Designing a nanobody against an Acinetobacter DUF7352 protein

The target is a DUF7352 domain-containing protein from Acinetobacter.

Target sequence: MKVVHKFPVTQAWEQTFEVSEGAQVLDIELSDGQPCVWMLIDLNAPKVPLTIFATHTGQLLQHEHGIYIKTLHVFNNLGQNIVTHFFRKP

Starting nanobody, numbered sequentially like the target: QVQLQESGGGLVQAGGSLRLSCAASGSISSDYYATWYRQAPGKQREWVATMLSSGTTYYASSVEGRFTLSRDNAKNTVYLQMNSLKPEDTAVYYCNLDTPFDSYWGQGTQVTVSS

Predicted structure:
């Protein structure tokens, strides 16, 4: 039995979610001004960790990178366009 | 609103040392990357060093072994210890703190190294 779950994405360069085995990341986008990630979850599958990480354009990537998910544009309180690239660990 | 204040620049003889400070005022996530850049007159801004939120540090080859990043989380302050300074290190040094959805910059501090 599969459902789509929404999780908040916080001000952390790396975040781990407790999800189902085989969960799929569908999108990262703003929801009511809050960055969120949507995932396809199998309610009957065992729970496992899924980790996403972020980087800005021009930042050094850490030693390992994952599968690209999405680039998100967020305007801060100064009107700067903060561009953040998200990846998942395999 | 977060504001950054750089300090510790000045005039120093070649072979000398300076310690730059970058103090953040206001509320900032502790999960930030800290980067120092420098810019000499008429030149493009040059990356100097980065500290990840984990404390892992990376340095430009021109400064590796001479410059050291550190941080004091209790003071929300990042330091750049500059040893064995050379005239080519003369520049305005800028501090940058990045979080995933924000970026903060200081106004810069002048470092002048005389021969």
């Amino acid at each position: 039995m599969k459902v789509v779950h929404k999780f908040p994405v916080t001000q952390a360069w790396e975040q781990t979610f407790e999800v189902s085995e085989g969960a799929q990341v569908l999108d990262i986008e703003l929801s009511d001004g809050q960055p969120c990630v949507w995932m396809l979850i199998d309610l009957n599958a065992p729970k496992v960790p899924l980790t996403i990480f972020a980087t800005h354009t021009g930042q050094l990537l850490q030693h390992e990178h994952g599968i690209y998910i999405k680039t998100l544009h967020v305007f801060n309180n100064l009107g700067q366009n903060i561009v953040t690239h998200f990846f998942r660990k395999p | 609103q977060v504001q950054l204040q750089e300090s510790g620049g000045g005039l120093v003889q070649a072979g000398g040392s300076l310690r730059l400070s970058c103090a953040a005022s206001g509320s900032i996530s502790s999960d930030y990357y800290a980067t120092w850049y420098r810019q000499a007159p008429g030149k493009q801004r040059e990356w100097v060093a980065t500290m990840l939120s984990s404390g892992t540090t990376y340095y430009a080859s021109s400064v590796e072994g001479r410059f050291t990043l550190s941080r004091d989380n209790a003071k929300n302050t990042v330091y750049l210890q500059m040893n064995s300074l050379k005239p080519e290190d003369t520049a305005v040094y800028y501090c940058n703190l990045d979080t995933p959805f924000d970026s903060y910059w200081g106004q810069g501090t002048q470092v002048t190294v005389s021969s």

All structures and effects on binding described here are computed, not measured.

What happens when the nanobody changes from L to S at position 52, in CDR2, and T to L at position 99, in CDR3?

Prediction: Binding is essentially unchanged, so the starting design remains the running best. S52 hydrogen-bonds to target Q62, where leucine rested against it. L99 gives up threonine's hydrogen bond to target Q11 but keeps the backbone bond to target H56.

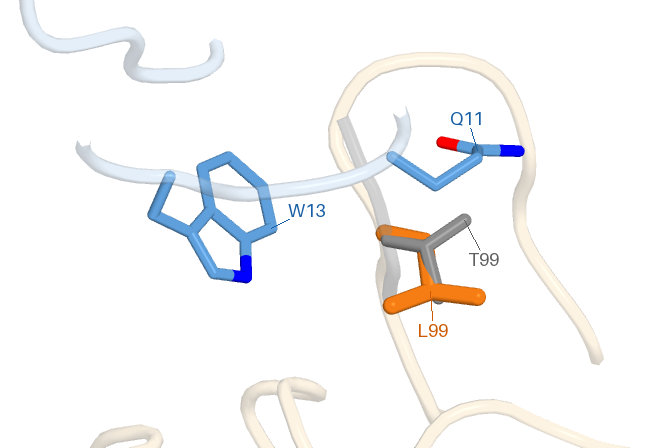
T to L at position 99 near target Q11 and W13, with the old side chain gray, the new one orange and target residues blue. These views use one predicted model apiece and draw its polar contacts as dashes; the discussion ignores those that don't recur across predictions.

How does a candidate fare with Y to F at position 32, T to K at 99 and P to R at 100?

Prediction: The complex is greatly destabilized, and no reliable binding arrangement emerges. P100 normally nestles against target Q11, A12 and W13 while its backbone bonds to target H56 and T84. A long, charged arginine may fit poorly there, though the other changes could contribute.

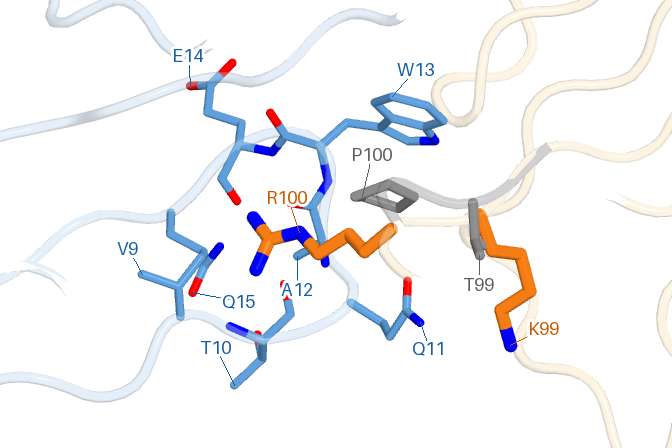
P to R at 100 and T to K at 99, laid onto the earlier pose beside target V9 through Q15.

What about Y to R at position 33, in CDR1, with D to E at 98 and T to L at 99?

Prediction: Binding is improved, and this candidate becomes the running best. R33 retains tyrosine's packing against target W13 and Q59, but hydrogen-bonds to target Q59 instead of Q62. Arginine plausibly suits this aromatic and polar patch, offering both a flat face and hydrogen-bond donors. E98 keeps its bonds to target H56 and Q59 while leaving W13, and L99 lies against target Q11. No single change can be credited.

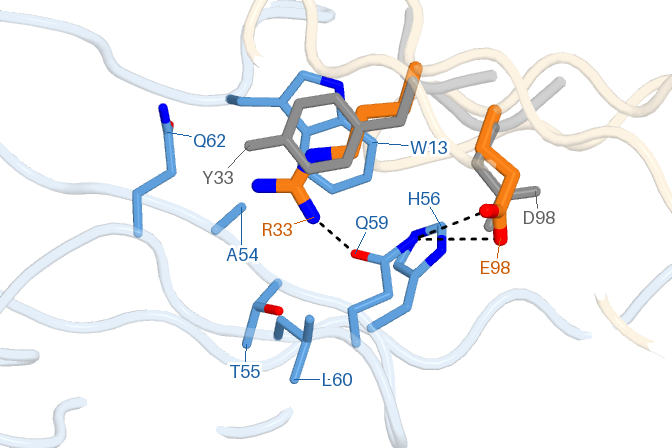
Y to R at 33 and D to E at 98, with target W13, H56, Q59 and Q62.

What follows from Y to N at position 58 and E to T at 98?

Prediction: The pair stabilizes the complex and is carried forward. N58 still touches target L60, and its amide adds a hydrogen bond to target Q62. T98 loses the bond to target H56 but keeps the one to Q59 and packs against both W13 and H56. Its short, branched side chain may fit well beside these rings.

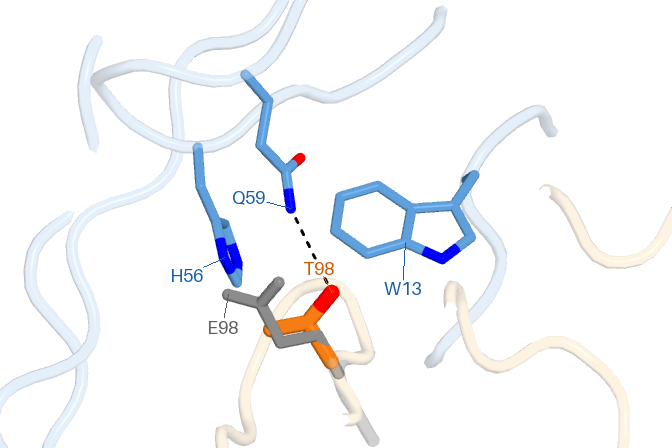
E to T at 98, with target W13, H56 and Q59.

How does the running best respond to Y to T at position 32 and P to F at 100?

Prediction: Binding is sharply reduced, with no dependable model of the complex. Y32 only grazes target W13, whereas P100 is closely engaged. The likelier cause is therefore the loss of proline's compact, rigid ring.

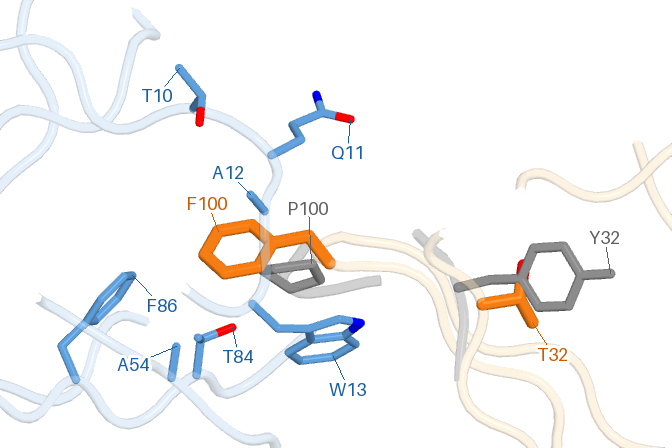
P to F at 100 and Y to T at 32, with target Q11, A12, W13 and T84.

What comes of T to S at position 98 and L to P at 99?

Prediction: These changes destabilize the complex. S98 makes a backbone bond to target W13 but loses threonine's packing on W13 and H56 and its bond to target Q59, suggesting that the methyl group helps seat the residue. P99 preserves the backbone bond to target H56.

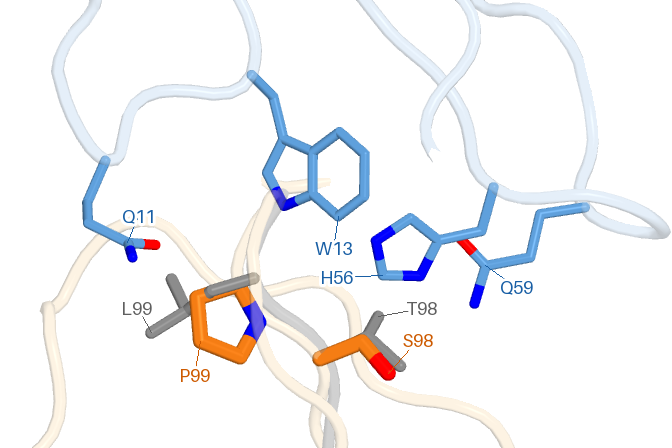
T to S at 98 and L to P at 99, with target Q11, W13, H56 and Q59.

What if N returns to Y at position 58, alongside D to G at 102?

Prediction: Binding is greatly reduced. Y58 keeps contact with target L60 but loses the bond to Q62. Glycine cannot replace D102's hydrogen bonds to target Q11 and N76, and neighboring binder residues S103 and Y104 let go of target Q80 and L78. This end of CDR3 appears to loosen.

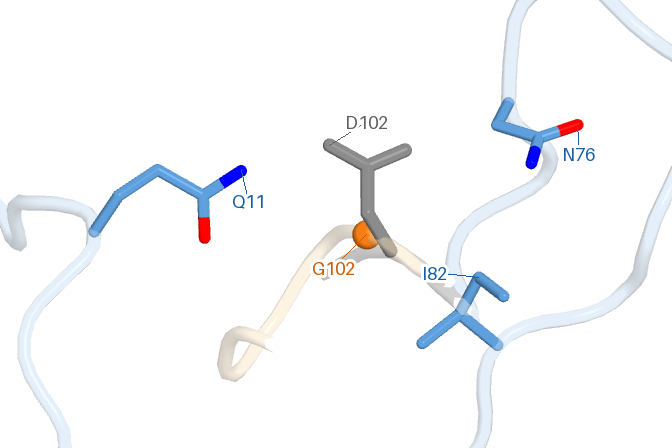
D to G at 102, with target Q11, N76 and I82.

What is the effect of T to D at position 98 with L to G at 99?

Prediction: The complex is strongly destabilized. D98 packs against target W13 and H56 and bonds to H56 and Q59, as in the starting design, and G99 keeps its backbone bond. Elsewhere, binder N58, D102 and S103 lose hydrogen bonds. Glycine may make the loop too flexible, but the local contacts do not explain the drop.

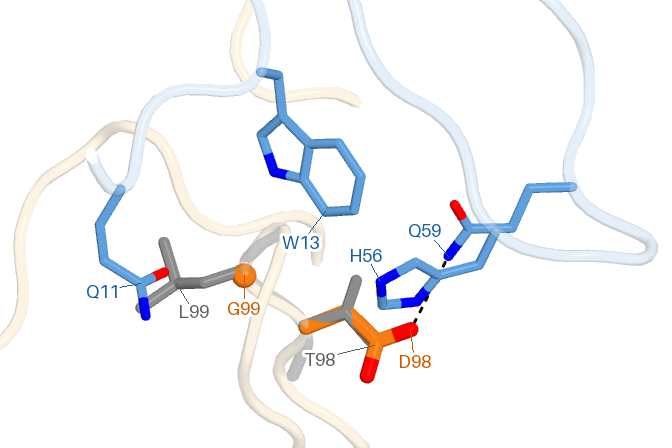
T to D at 98 and L to G at 99, with target Q11, W13, H56 and Q59.

How do L to I at position 99 and P to T at 100 compare?

Prediction: Binding is reduced. I99 touches target Q11. T100 adds hydrogen bonds to the backbone of target Q11 and A12, but trades packing on A12 and W13 for target F86. Binder L52 and N58 also disengage from target Q62. The new bonds may not make up for these losses and for proline's rigidity.

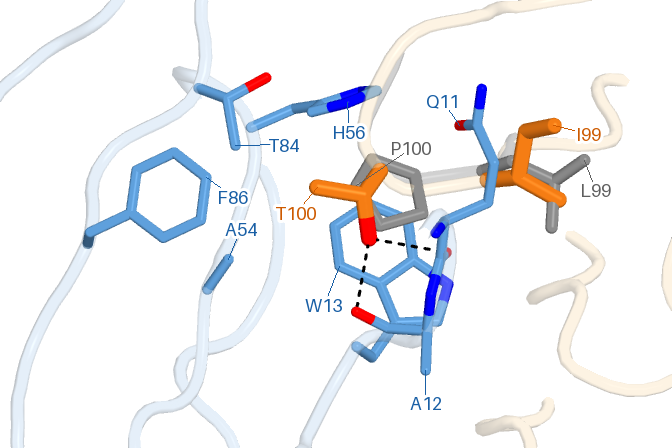
P to T at 100 and L to I at 99, with target Q11, A12, W13 and F86.

What happens with L to S at position 99 and D to G at 102?

Prediction: Together they destabilize the complex severely. S99 gains a hydrogen bond to target Q11, while G102 again forfeits the bonds to Q11 and N76. A large drop in both G102 candidates points toward the missing aspartate.

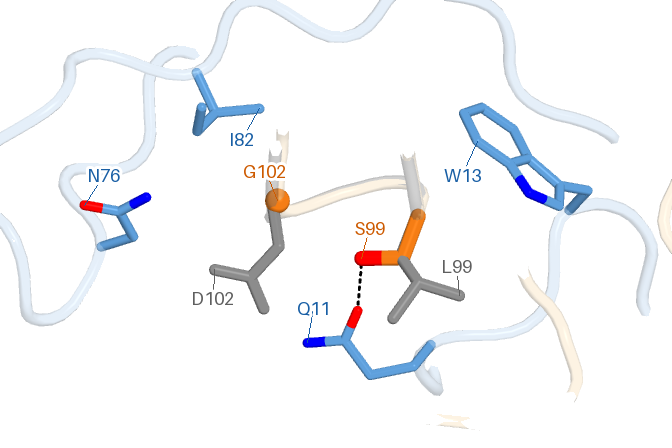
L to S at 99 and D to G at 102, with target Q11, W13, N76 and I82.

What about P to K at position 100 and F to L at 101?

Prediction: Binding is much reduced. K100 keeps proline's contacts and extends to target A54 and F86. However, F101 covered a largely nonpolar patch of target V9, Q11, P35, V74 and F86, and L101 reaches only P35, also losing the backbone bond to Q11. Leucine seems too small to cover this surface.

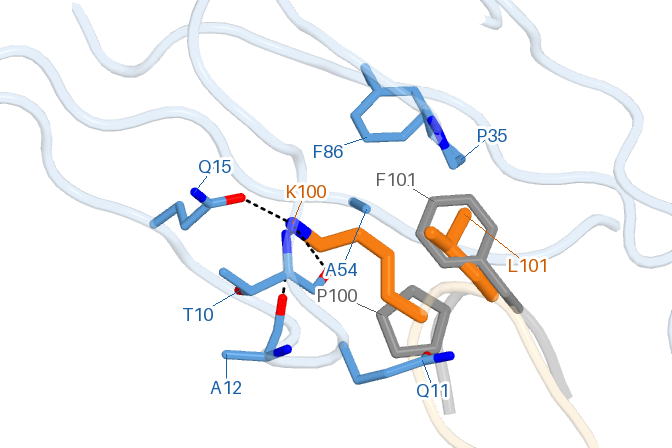
P to K at 100 and F to L at 101, with target Q11, A12, P35, A54 and F86.

How does a candidate fare with Y to L at position 32, L to F at 99 and Y to T at 104?

Prediction: It destabilizes the complex. L32 remains at the fringe of target W13, and F99 offers only the usual backbone bond to target H56. T104 loses tyrosine's nonpolar contact with target L78, a plausible source of the decline.

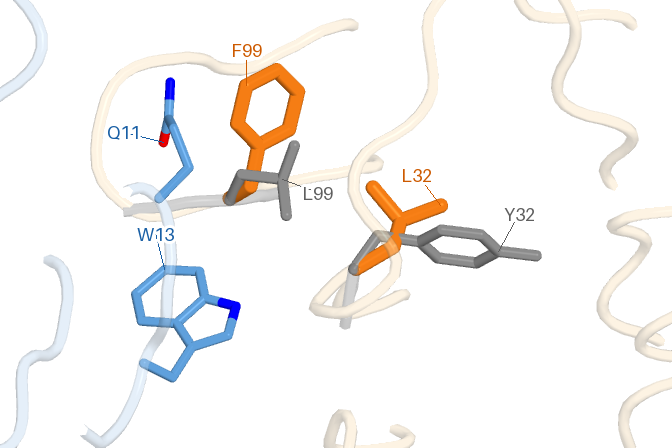
L to F at 99 and Y to L at 32, with target Q11 and W13.

What follows from T to F at position 56 and F to N at 101?

Prediction: Binding is drastically reduced, and the nanobody cannot be placed with confidence. Binder T56 only brushes target Q62. The likelier problem is N101, a small polar residue facing the nonpolar patch that phenylalanine filled.

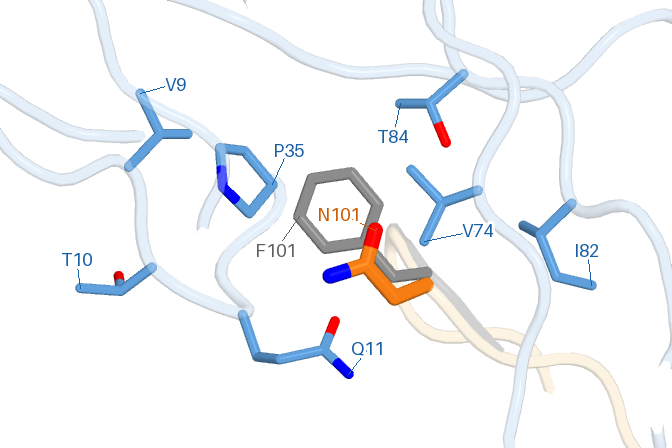
F to N at 101, with target V9, Q11, P35 and V74.

What results from D to L at position 31 and S to Q at 103?

Prediction: The complex is greatly destabilized, leaving no trustworthy structure. D31 hydrogen-bonds with target W13, including its backbone, and leucine's side chain cannot form such bonds. S103 meets target Q80 through its own backbone, so the effect of glutamine is harder to read.

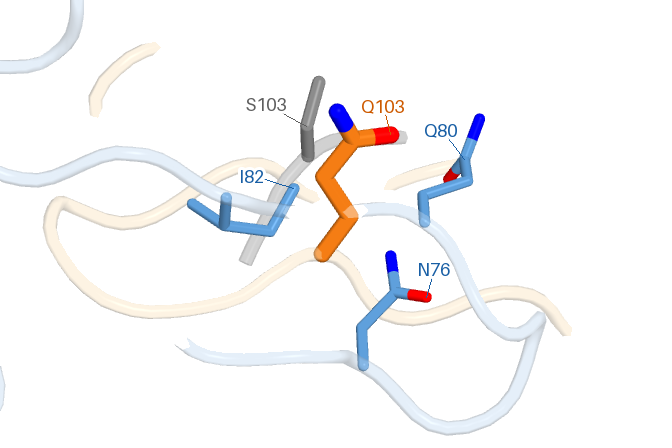
S to Q at 103, with target N76, Q80 and I82.

What if R returns to Y at position 33, together with F to L at 101?

Prediction: Binding is reduced. Y33 packs against target W13 and Q59 without arginine's hydrogen bond to Q59. L101 this time keeps the backbone bond to target Q11 and touches target P35, T84 and F86, but still misses V9 and V74. This again suggests that the patch favors phenylalanine.

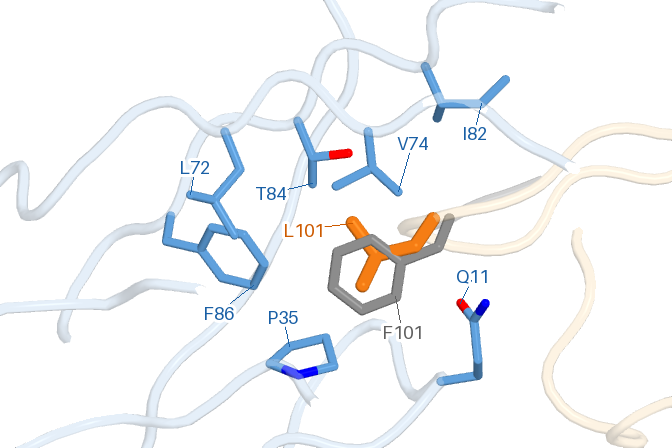
F to L at 101, with target Q11, P35, V74, T84 and F86.

What is the effect of R to S at position 33, T to S at 56 and D to A at 102?

Prediction: The changes strongly destabilize the complex. S33 hydrogen-bonds to target W13 but loses arginine's packing there and its bond to target Q59, while S56 stays peripheral. A102, like glycine, loses the bonds to target Q11 and N76. Shortening either residue 33 or 102 could be responsible.

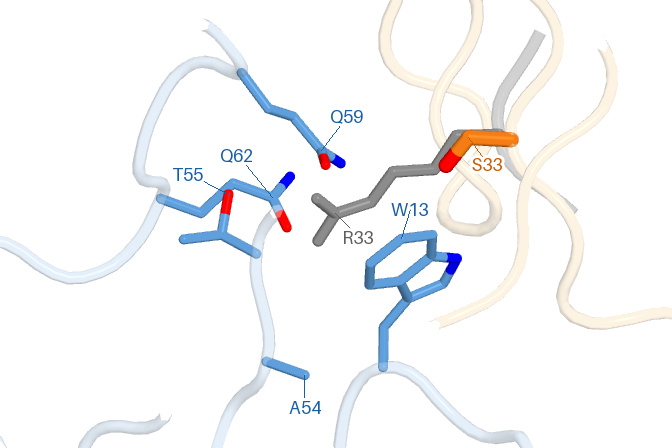
R to S at 33, with target W13, Q59 and Q62.

What comes of Y to R at position 32 and A to V at 34, both in CDR1?

Prediction: Binding is improved, giving a new running best. R32 only grazes target W13, as tyrosine did, and neither residue at 34 makes lasting target contact. Binder L99 and D102 gain packing on target Q11 and N76 respectively, while the bonds from D102 to Q11 and from S103 to target Q80 disappear. These contacts do not clearly explain the gain, which may come from the loop's shape.

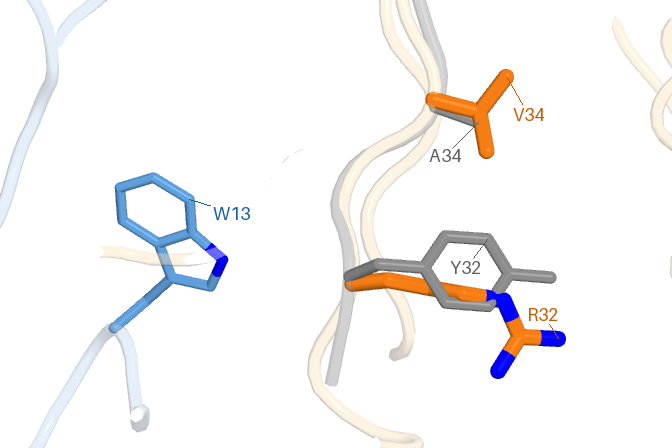
Y to R at 32 and A to V at 34, with target W13.

How do R to Y at position 33, L to E at 99 and F to Y at 101 affect the running best?

Prediction: Binding is greatly reduced, and no convincing complex is found. Y33 was compatible with a modelled complex earlier, which directs suspicion to CDR3. E99 puts a charge where leucine lay against target Q11, and Y101 brings a hydroxyl to the nonpolar patch. Either could be costly.

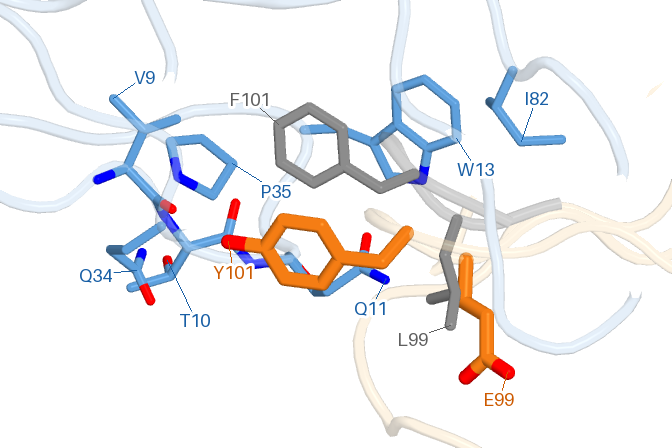
F to Y at 101 and L to E at 99, laid onto the earlier pose with target V9, Q11, W13 and P35.

The best design overall carries R32, R33, V34, N58, T98 and L99 in place of the starting residues. Its predicted binding is much improved over the start, and its interface is modelled with confidence.

Final sequence: QVQLQESGGGLVQAGGSLRLSCAASGSISSDRRVTWYRQAPGKQREWVATMLSSGTTNYASSVEGRFTLSRDNAKNTVYLQMNSLKPEDTAVYYCNLTLPFDSYWGQGTQVTVSS

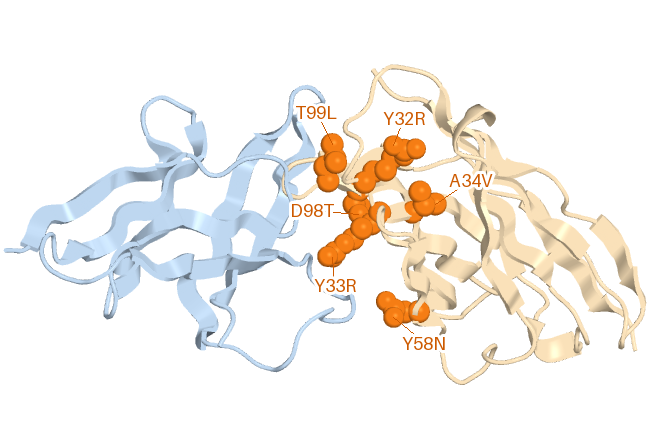
The final complex, with the target pale blue, the nanobody pale orange and side chains that differ from the start as orange spheres.

The predictions favor an interface centered on CDR3, although changes always came in groups, so individual preferences remain inferences. They favor compact proline at binder position 100 against target Q11, A12 and W13, phenylalanine at 101 over the patch around target V9, P35, V74 and F86, and aspartate at 102 bonding to target N76. Every candidate replacing one of these has reduced predicted binding. Threonine at 98 suits target W13, H56 and Q59, leucine at 99 accompanies a backbone bond to target H56, and tyrosine at 104 covers target L78.

Around this core, the predictions favor side chains that hydrogen-bond or combine bonding with packing: binder D31 at target W13, R33 at target W13 and Q59, and N58 at target L60 and Q62. R32 and V34 are favored as a pair despite little direct contact. The choices to avoid are bulky or flexible replacements at 100, smaller or more polar residues at 101, and glycine or alanine at 102, along with glycine or a charge at 99.